# Fitting a helical minibinder to a bacterial blue-light sensor

The target, an FAD-dependent blue-light sensor from Gammaproteobacteria, poses a problem of mixed chemistry. An acidic loop lies beside a helix bearing both charged and nonpolar side chains, so a binder must cover a greasy patch while satisfying the charges around it.

Target sequence: MPLIRLVYASQFASPISEQDAQDIIEISTVNNRKHDITGVLCDSNFYYLQCLEGGRDEVNHLYQKIAMDKRHVRPVILMYQEILHREFDDWYMGRIPAINISGAMVLKYSREREFNPYTMTPESAYQFLFELSRLNAVL

Starting binder, 85 residues: NEDAYDPDETPDERFERLDRSIRAHLTRIQDGLVILEVYKEHLKLGIDLSGMSLAQIEATQRRARELIAQTQERIARRAAAHAAQ

Backbone model:
Amino acid sequence: MPLIRLVYASQFASPISEQDAQDIIEISTVNNRKHDITGVLCDSNFYYLQCLEGGRDEVNHLYQKIAMDKRHVRPVILMYQEILHREFDDWYMGRIPAINISGAMVLKYSREREFNPYTMTPESAYQFLFELSRLNAVL
Amino acid sequence: NEDAYDPDETPDERFERLDRSIRAHLTRIQDGLVILEVYKEHLKLGIDLSGMSLAQIEATQRRARELIAQTQERIARRAAAHAAQ
Repeated sequence: MPLIRLVYASQFASPISEQDAQDIIEISTVNNRKHDITGVLCDSNFYYLQCLEGGRDEVNHLYQKIAMDKRHVRPVILMYQEILHREFDDWYMGRIPAINISGAMVLKYSREREFNPYTMTPESAYQFLFELSRLNAVL
Repeated sequence: NEDAYDPDETPDERFERLDRSIRAHLTRIQDGLVILEVYKEHLKLGIDLSGMSLAQIEATQRRARELIAQTQERIARRAAAHAAQ
């Protein structure tokens, strides 16, 4: 079973509460631990950008559940590839709220200072998450 | 939750899983320190890659070095405690 990386974006159907966000992270952590899925996500009131790394069947199954979830609209796969090794091996799921990210960091990977993953190229979205994950560890 | 209890996991399996996680975190801190050095070098050339002042970058680098030392000690302590079982 090859190790794969999937990067996707989506929009929230309606704003979620912080309690809803906490519940989602807890459920994702338990599921991802069970299936050896690692990754990172960046979210705002409007957008969700996530990278998942793991076995092909496990990541594909998780994405199918995410794509069927009524809380998400316009899910878009930005990147799906076989990989040699993980780059987001935070144990189960790192979360980086977009409000904690400087406009300068967003502008490095986008034409605007506002976080909108739909305006990023697949490689820019991936590199954005990579840099954020490394900075988050020291900030 | 990295420390969440799992009744199907042996103590050795739990140790290895958490050790992997801590070491992954150490790697990210080390990578973050490299990124901060790049930001600092660009500021010397008048190029602001981060929105951080030089003082903020240097303070963050000091914190990162402290985190590295603390994380390395945590890895060593956990290994010693596990071996004693």

All structures and binding changes here are computed, and none is measured. Mutated residues belong to the binder, and the partners they contact belong to the target. Each trial modifies the best design so far, called the baseline.

## Trial 1: His25→Tyr, Ile29→Leu, Asp31→Gln

On the binder's first helix, His25 has no steady partner, Ile29 grazes Ala137 and Val138, and Asp31 forms a salt bridge with Arg134. Predicted affinity decreases, and no reliable pose emerges. Neutral glutamine cannot keep the ion pair, which may contribute.

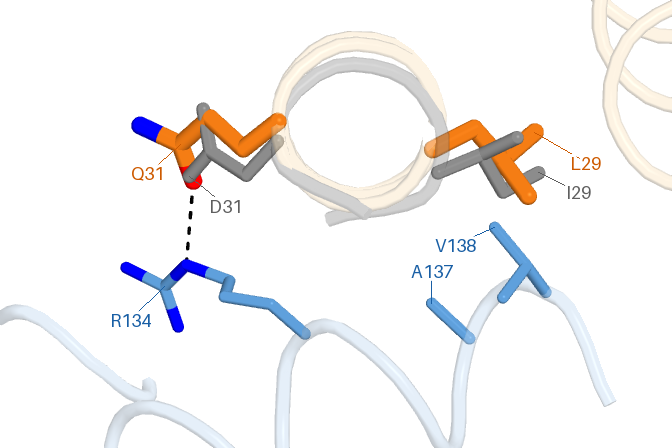
Ile29→Leu and Asp31→Gln near target Arg134, Ala137 and Val138, with old side chains gray, new ones orange and target residues blue. In every panel, a dashed line is a polar contact in that particular model; the discussion ignores those that don't recur across predictions.

## Trial 2: Ala4→Pro, Arg17→Gln, Arg28→Gly

Loop residue Ala4 brushes Arg33. On the first helix, Arg17 sits near that same positive charge, while Arg28 pairs with Asp89 and Asp90. The variant decreases in predicted affinity and cannot be placed confidently. Losing two salt bridges plausibly outweighs any relief from repulsion.

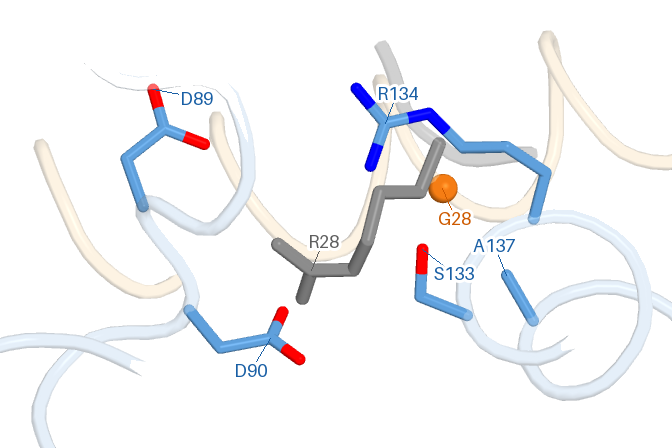
Arg28→Gly overlaid on the baseline pose, near target Asp89, Asp90 and Arg134.

## Trial 3: Ala4→Glu, Ala24→Asn, Arg28→Ala

Ala4 lightly touches Arg33, and first-helix Ala24 skims Asp89, one of Arg28's acidic partners. Predicted affinity decreases, with the pose uncertain. Arginine's removal is again a suspect, since alanine offers neither charge nor reach.

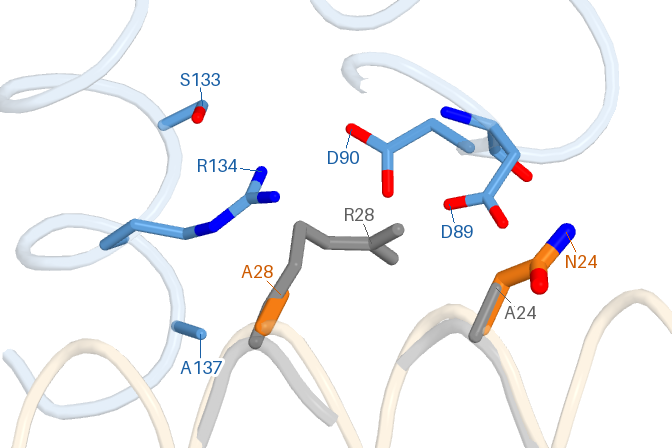
Arg28→Ala and Ala24→Asn overlaid on the baseline pose, near target Asp89 and Asp90.

## Trial 4: Ala24→Gly, His25→Tyr, Ile29→Leu

Ala24 and Ile29 make only glancing contacts, and His25 has no lasting one. Predicted affinity increases sharply, and this becomes the baseline.

Tyr25 packs against Asp90, and Leu29 against Ala137. Binder Arg28 gives up its Asp89 salt bridge but gains packing with Trp91 and Ser133, plus a hydrogen bond to the latter's backbone. The helix seems to seat more closely. Trial 1 also had Tyr25 and Leu29, so their benefit apparently depends on Gly24, Asp31 or both.

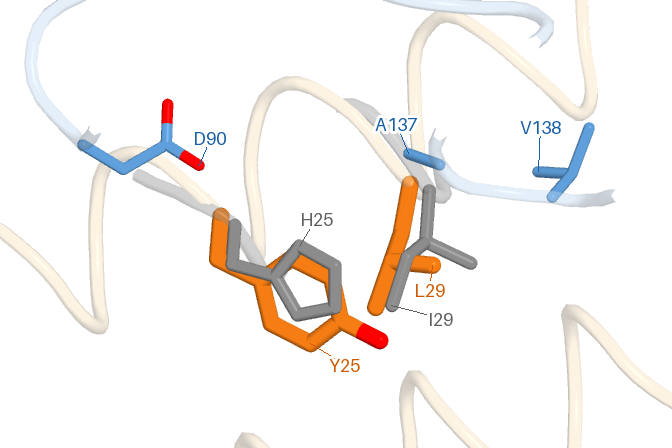
Ile29→Leu and His25→Tyr beside target Asp90, Ala137 and Val138.

## Trial 5: Arg17→Gly, Arg28→Lys, Thr60→Val

Arg17 rests against Arg33, Arg28 links the acidic loop to the target helix, and second-helix Thr60 packs on Val138. A large decrease in predicted affinity follows, without a dependable pose. Lysine keeps the charge but lacks arginine's flat, multiply hydrogen-bonding tip, and glycine may weaken the helix.

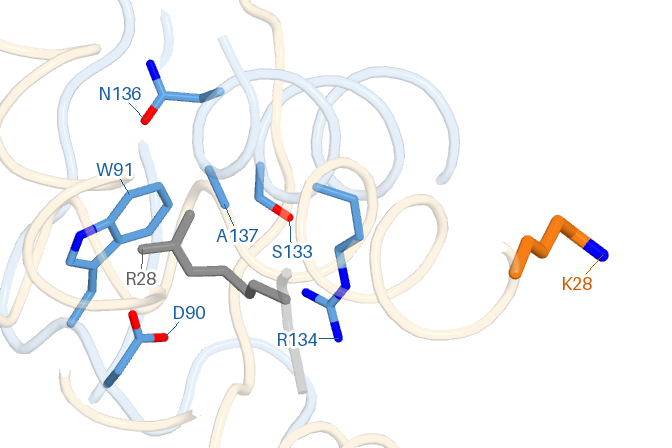
Arg28→Lys overlaid on the baseline pose, among target Asp90, Trp91, Ser133 and Arg134.

## Trial 6: Asn1→Met, Arg28→Asp, Tyr39→Arg

Terminal Asn1 grazes Thr29, and Arg28 pairs with Asp90. First-helix Tyr39 hydrogen-bonds to Glu131 and packs on Leu135. Predicted affinity decreases steeply, leaving the pose unresolved. Aspartate would face another acid, and the aromatic cover over Leu135 is removed too.

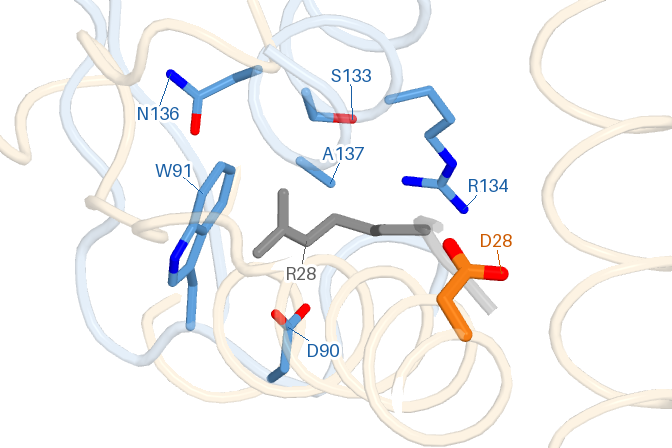
Arg28→Asp overlaid on the baseline pose, near target Asp90 and Arg134.

## Trial 7: Asp6→Arg, Arg17→Tyr, Tyr25→Leu

Loop residue Asp6 brushes Arg33, Arg17 packs against it, and Tyr25 lies on Asp90. Together the mutations decrease predicted affinity. Tyr17 packs on Arg33 and Tyr92, but Arg6 brings a new positive charge beside Arg33, and Leu25 only skims Asp90 and Ala137. Repulsion and thinner packing may cancel any gain.

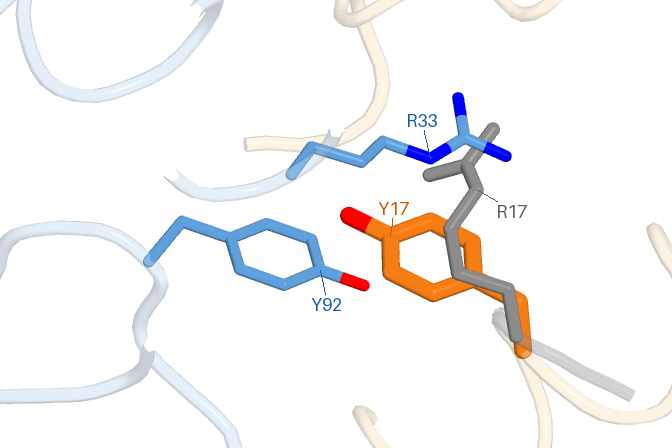
Arg17→Tyr beside target Arg33 and Tyr92.

## Trial 8: Asp6→Arg, Leu49→Gln, Met52→Gln

Asp6 lies at the edge of Arg33. In the loop between the binder's helices, Leu49 grazes Lys108 and Met52 packs on Leu139. Predicted affinity decreases greatly, and no convincing pose is found. Repulsion from Arg33 and the loss of nonpolar packing could both contribute.

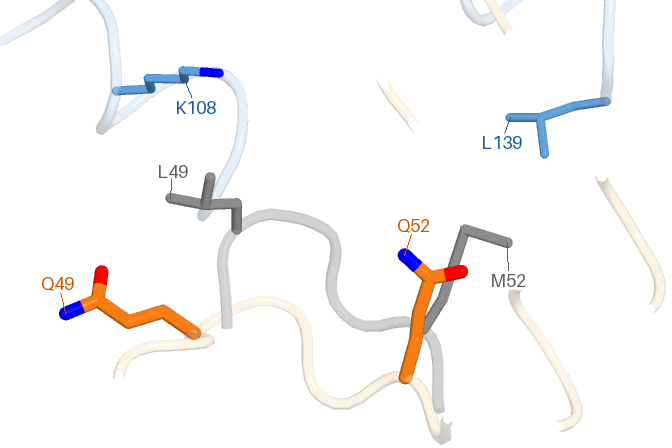
Met52→Gln and Leu49→Gln overlaid on the baseline pose, near target Lys108 and Leu139.

## Trial 9: Gly32→Ala

Gly32, in the first helix, makes faint contact with Arg134 and Val138. Adding a methyl group increases predicted affinity, and alanine joins the baseline.

Ala32 packs on Arg134. Elsewhere on the binder, Tyr25 gains a hydrogen bond to the Ala137 backbone, Ser21 meets Asp90, and Leu29 reaches Val138 as Leu36 leaves it. Alanine probably fills a small gap while steadying the helix.

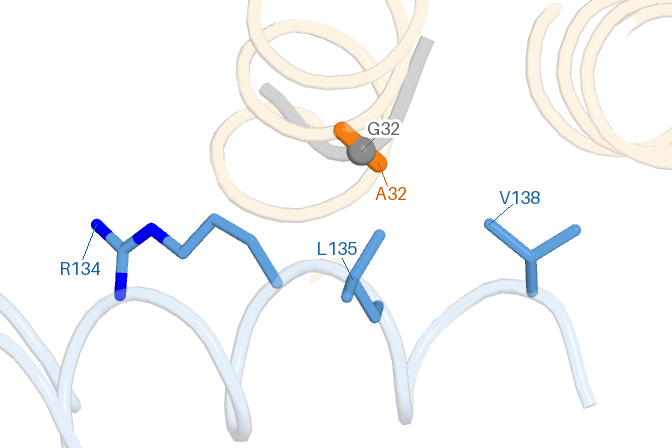
Gly32→Ala beside target Arg134, Leu135 and Val138.

## Trial 10: Arg28→Ile, Leu29→Val, Ala32→Met

Arg28 pairs with Asp90, Leu29 covers Ala137 and Val138, and Ala32 meets Arg134. The result is a large decrease in predicted affinity, with no trustworthy pose. Isoleucine cannot form a salt bridge, valine shortens the reach, and methionine may crowd a tight space.

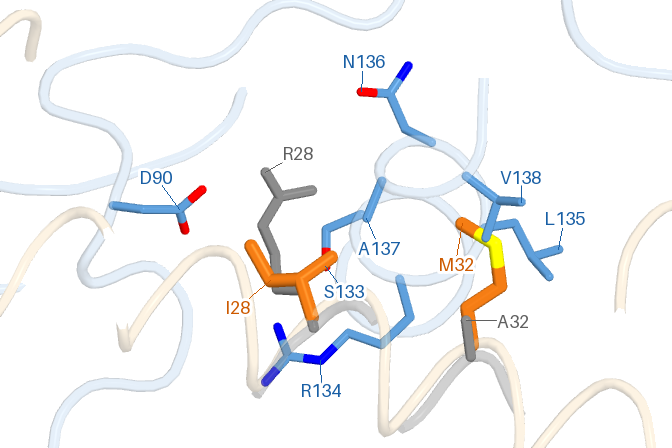
Arg28→Ile and Ala32→Met overlaid on the baseline pose, near target Asp90, Arg134 and Val138.

## Trial 11: Tyr5→Asp, Gly24→Asn, Glu66→Leu

Loop Tyr5 and second-helix Glu66 have no steady partners, while Gly24 skims Asp89 and Asp90. Predicted affinity decreases markedly. Asn24 hydrogen-bonds to Asp89, and binder Arg28 regains its salt bridge there, but Ser21 and Tyr25 lose their packing on Asp90. The added side chain may prop the helix away, though the other mutations could affect the fold.

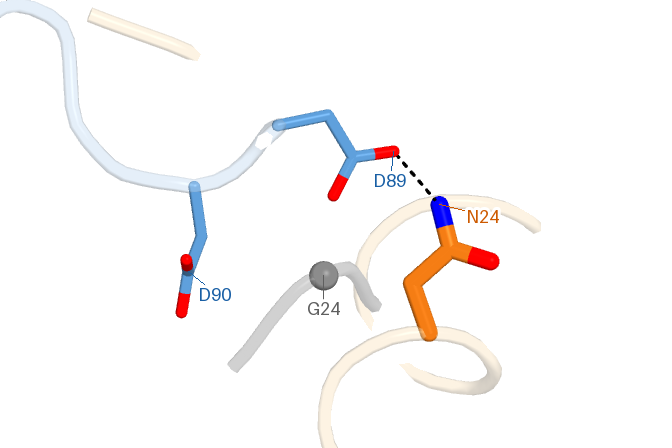
Gly24→Asn beside target Asp89 and Asp90.

## Trial 12: Ile22→Ser, Val34→Pro, Val38→Asp

None of these first-helix residues steadily touches the target. Predicted affinity increases, and all three mutations carry forward.

The replacements make no steady contact either. Instead, binder Asp6 and Glu9 gain salt bridges to Arg33, and Arg20 gains one to Asp36, while Ser21's packing on Asp90 and Leu49's backbone bond to Lys108 are lost. Proline might bend the helix, but the contacts do not reveal which mutation is responsible.

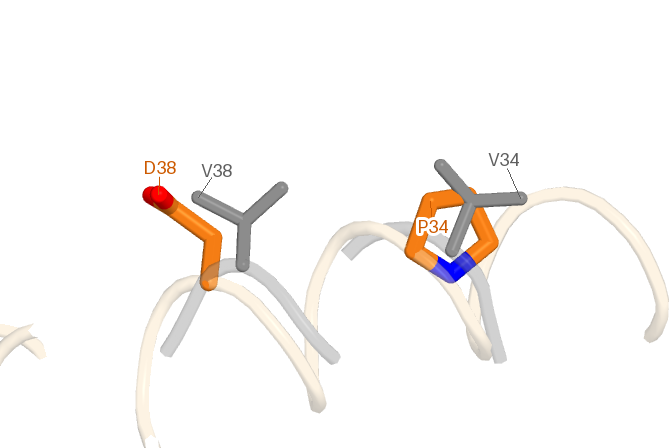
Val38→Asp and Val34→Pro, with no target residue close enough to draw.

## Trial 13: Ser21→Asn

First-helix Ser21 now only brushes Asp90. Predicted affinity is essentially unchanged, so serine stays. Asn21 packs on Asp90 and hydrogen-bonds to its backbone, perhaps merely replacing bonds to water.

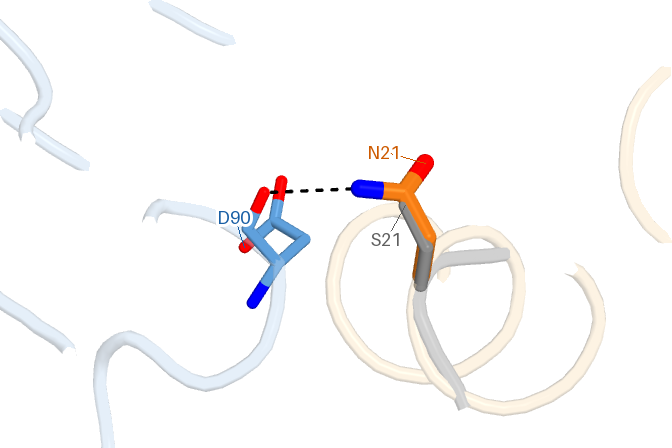
Ser21→Asn beside target Asp90.

## Trial 14: Arg28→Leu, Asp31→Val, Leu49→Phe

Arg28 and Asp31 form salt bridges with Asp90 and Arg134, respectively, while Leu49 grazes Ala104, Met105 and Lys108. Predicted affinity decreases substantially.

Leu28 packs on Trp91, Arg134 and Ala137, and Val31 on Phe130 and Arg134. Phe49 meets Lys108 and forms a backbone bond with Met105. However, both salt bridges vanish, as do those to Arg33. Nonpolar packing appears a poor substitute for these ion pairs.

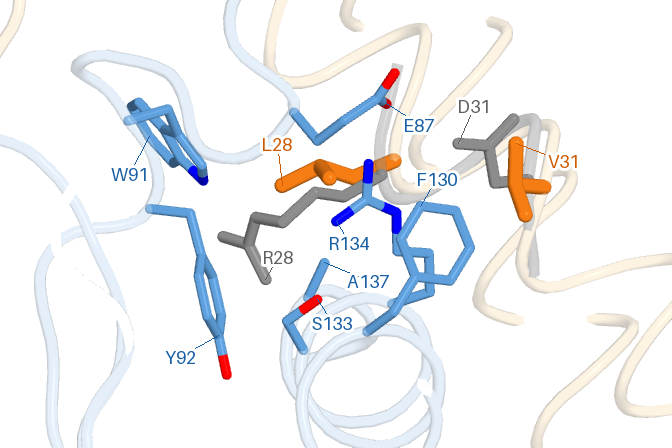
Arg28→Leu and Asp31→Val near target Trp91, Phe130, Arg134 and Ala137.

## Trial 15: Leu49→Tyr

Leu49 sits loosely against Ala104, Met105 and Lys108. With tyrosine, predicted affinity holds roughly level, and the baseline keeps leucine. Tyr49 packs on Lys108 and gains a backbone hydrogen bond to Ser102 as binder Ser50 loses one, suggesting an even trade.

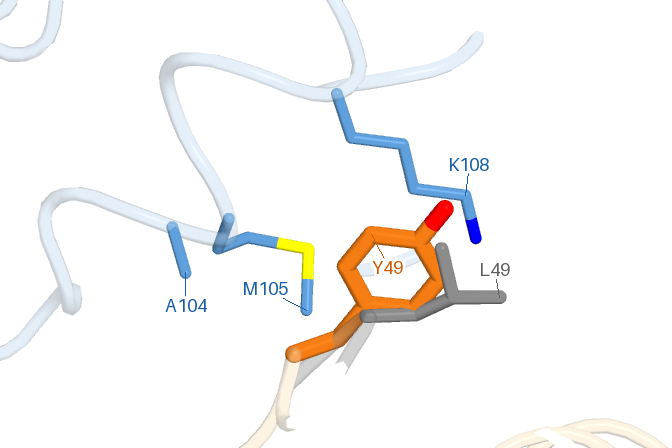
Leu49→Tyr beside target Ala104, Met105 and Lys108.

## Trial 16: Arg28→Ser, Asp48→Asn, Ile68→Tyr

Arg28 spans the site from Asp90 to Ala137, loop Asp48 brushes Ala104, and second-helix Ile68 has no steady partner. This combination decreases predicted affinity. Ser28 only grazes Arg134 and Ala137, and binder Arg20 loses its Asp89 salt bridge. Asn48 and Tyr68 add little, so a weaker hold on the acidic loop is the likely cause.

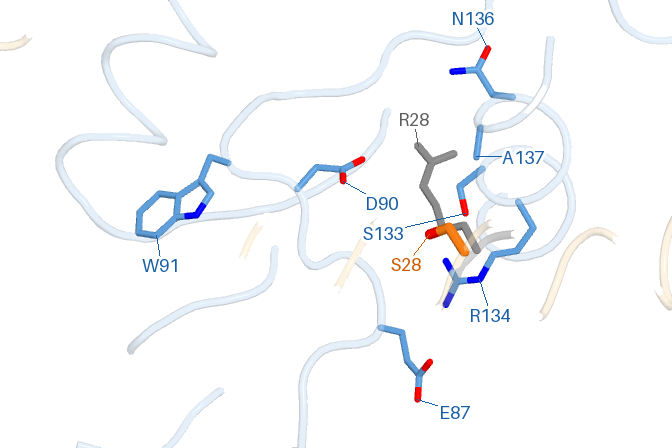
Arg28→Ser near target Asp90, Trp91, Arg134 and Ala137.

## Trial 17: Arg28→Lys, Leu29→Ile, Ala32→Asp

Arg28 bonds to Asp90 and Ser133, Leu29 covers Ala137 and Val138, and Ala32 packs on Arg134. Predicted affinity decreases heavily, and the pose is uncertain. Lysine may again miss arginine's bonding geometry, while aspartate could be costly to bury, even beside Arg134.

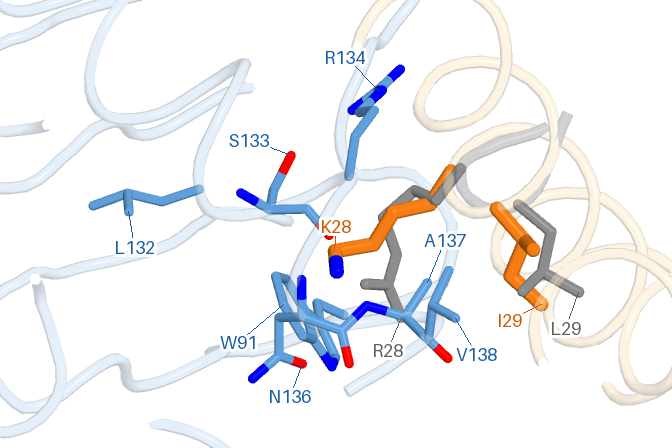
Arg28→Lys and Leu29→Ile overlaid on the baseline pose, near target Ser133, Arg134, Ala137 and Val138.

## The resulting design

The best design comes from trial 12 and includes the mutations from trials 4 and 9. Its predicted affinity is far above the starting binder's, and its interface is modelled with confidence.

Final sequence: NEDAYDPDETPDERFERLDRSSRGYLTRLQDALPILEDYKEHLKLGIDLSGMSLAQIEATQRRARELIAQTQERIARRAAAHAAQ

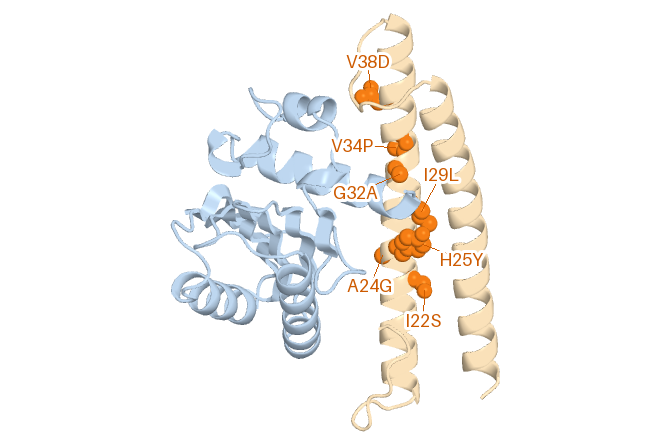
The final complex, with the target pale blue, the binder pale orange and side chains that differ from the start as orange spheres.

## What this target wants

The predictions favor a binder helix centred on Arg28, which pairs with target Asp90 and hydrogen-bonds to the Ser133 backbone. Every replacement, lysine included, accompanies lower predicted affinity, though always alongside other mutations. The surrounding charges are complementary: binder Asp31 meets target Arg134, Arg20 meets Asp36 and Asp89, and Asp6 and Glu9 meet Arg33.

For packing, the favored binder has Tyr25 against Asp90 and Ala137, Leu29 over Ala137 and Val138, and Leu36 and Tyr39 over Leu135, with its second helix also covering Val138. Small residues suit the close approaches: glycine at 24 and alanine at 32, the latter being the only gain isolated to one mutation.

The predictions argue against trading salt bridges for nonpolar bulk, making binder position 6 positive, or crowding positions 24 and 32. Extra contacts at binder positions 21 and 49 bring no clear predicted benefit.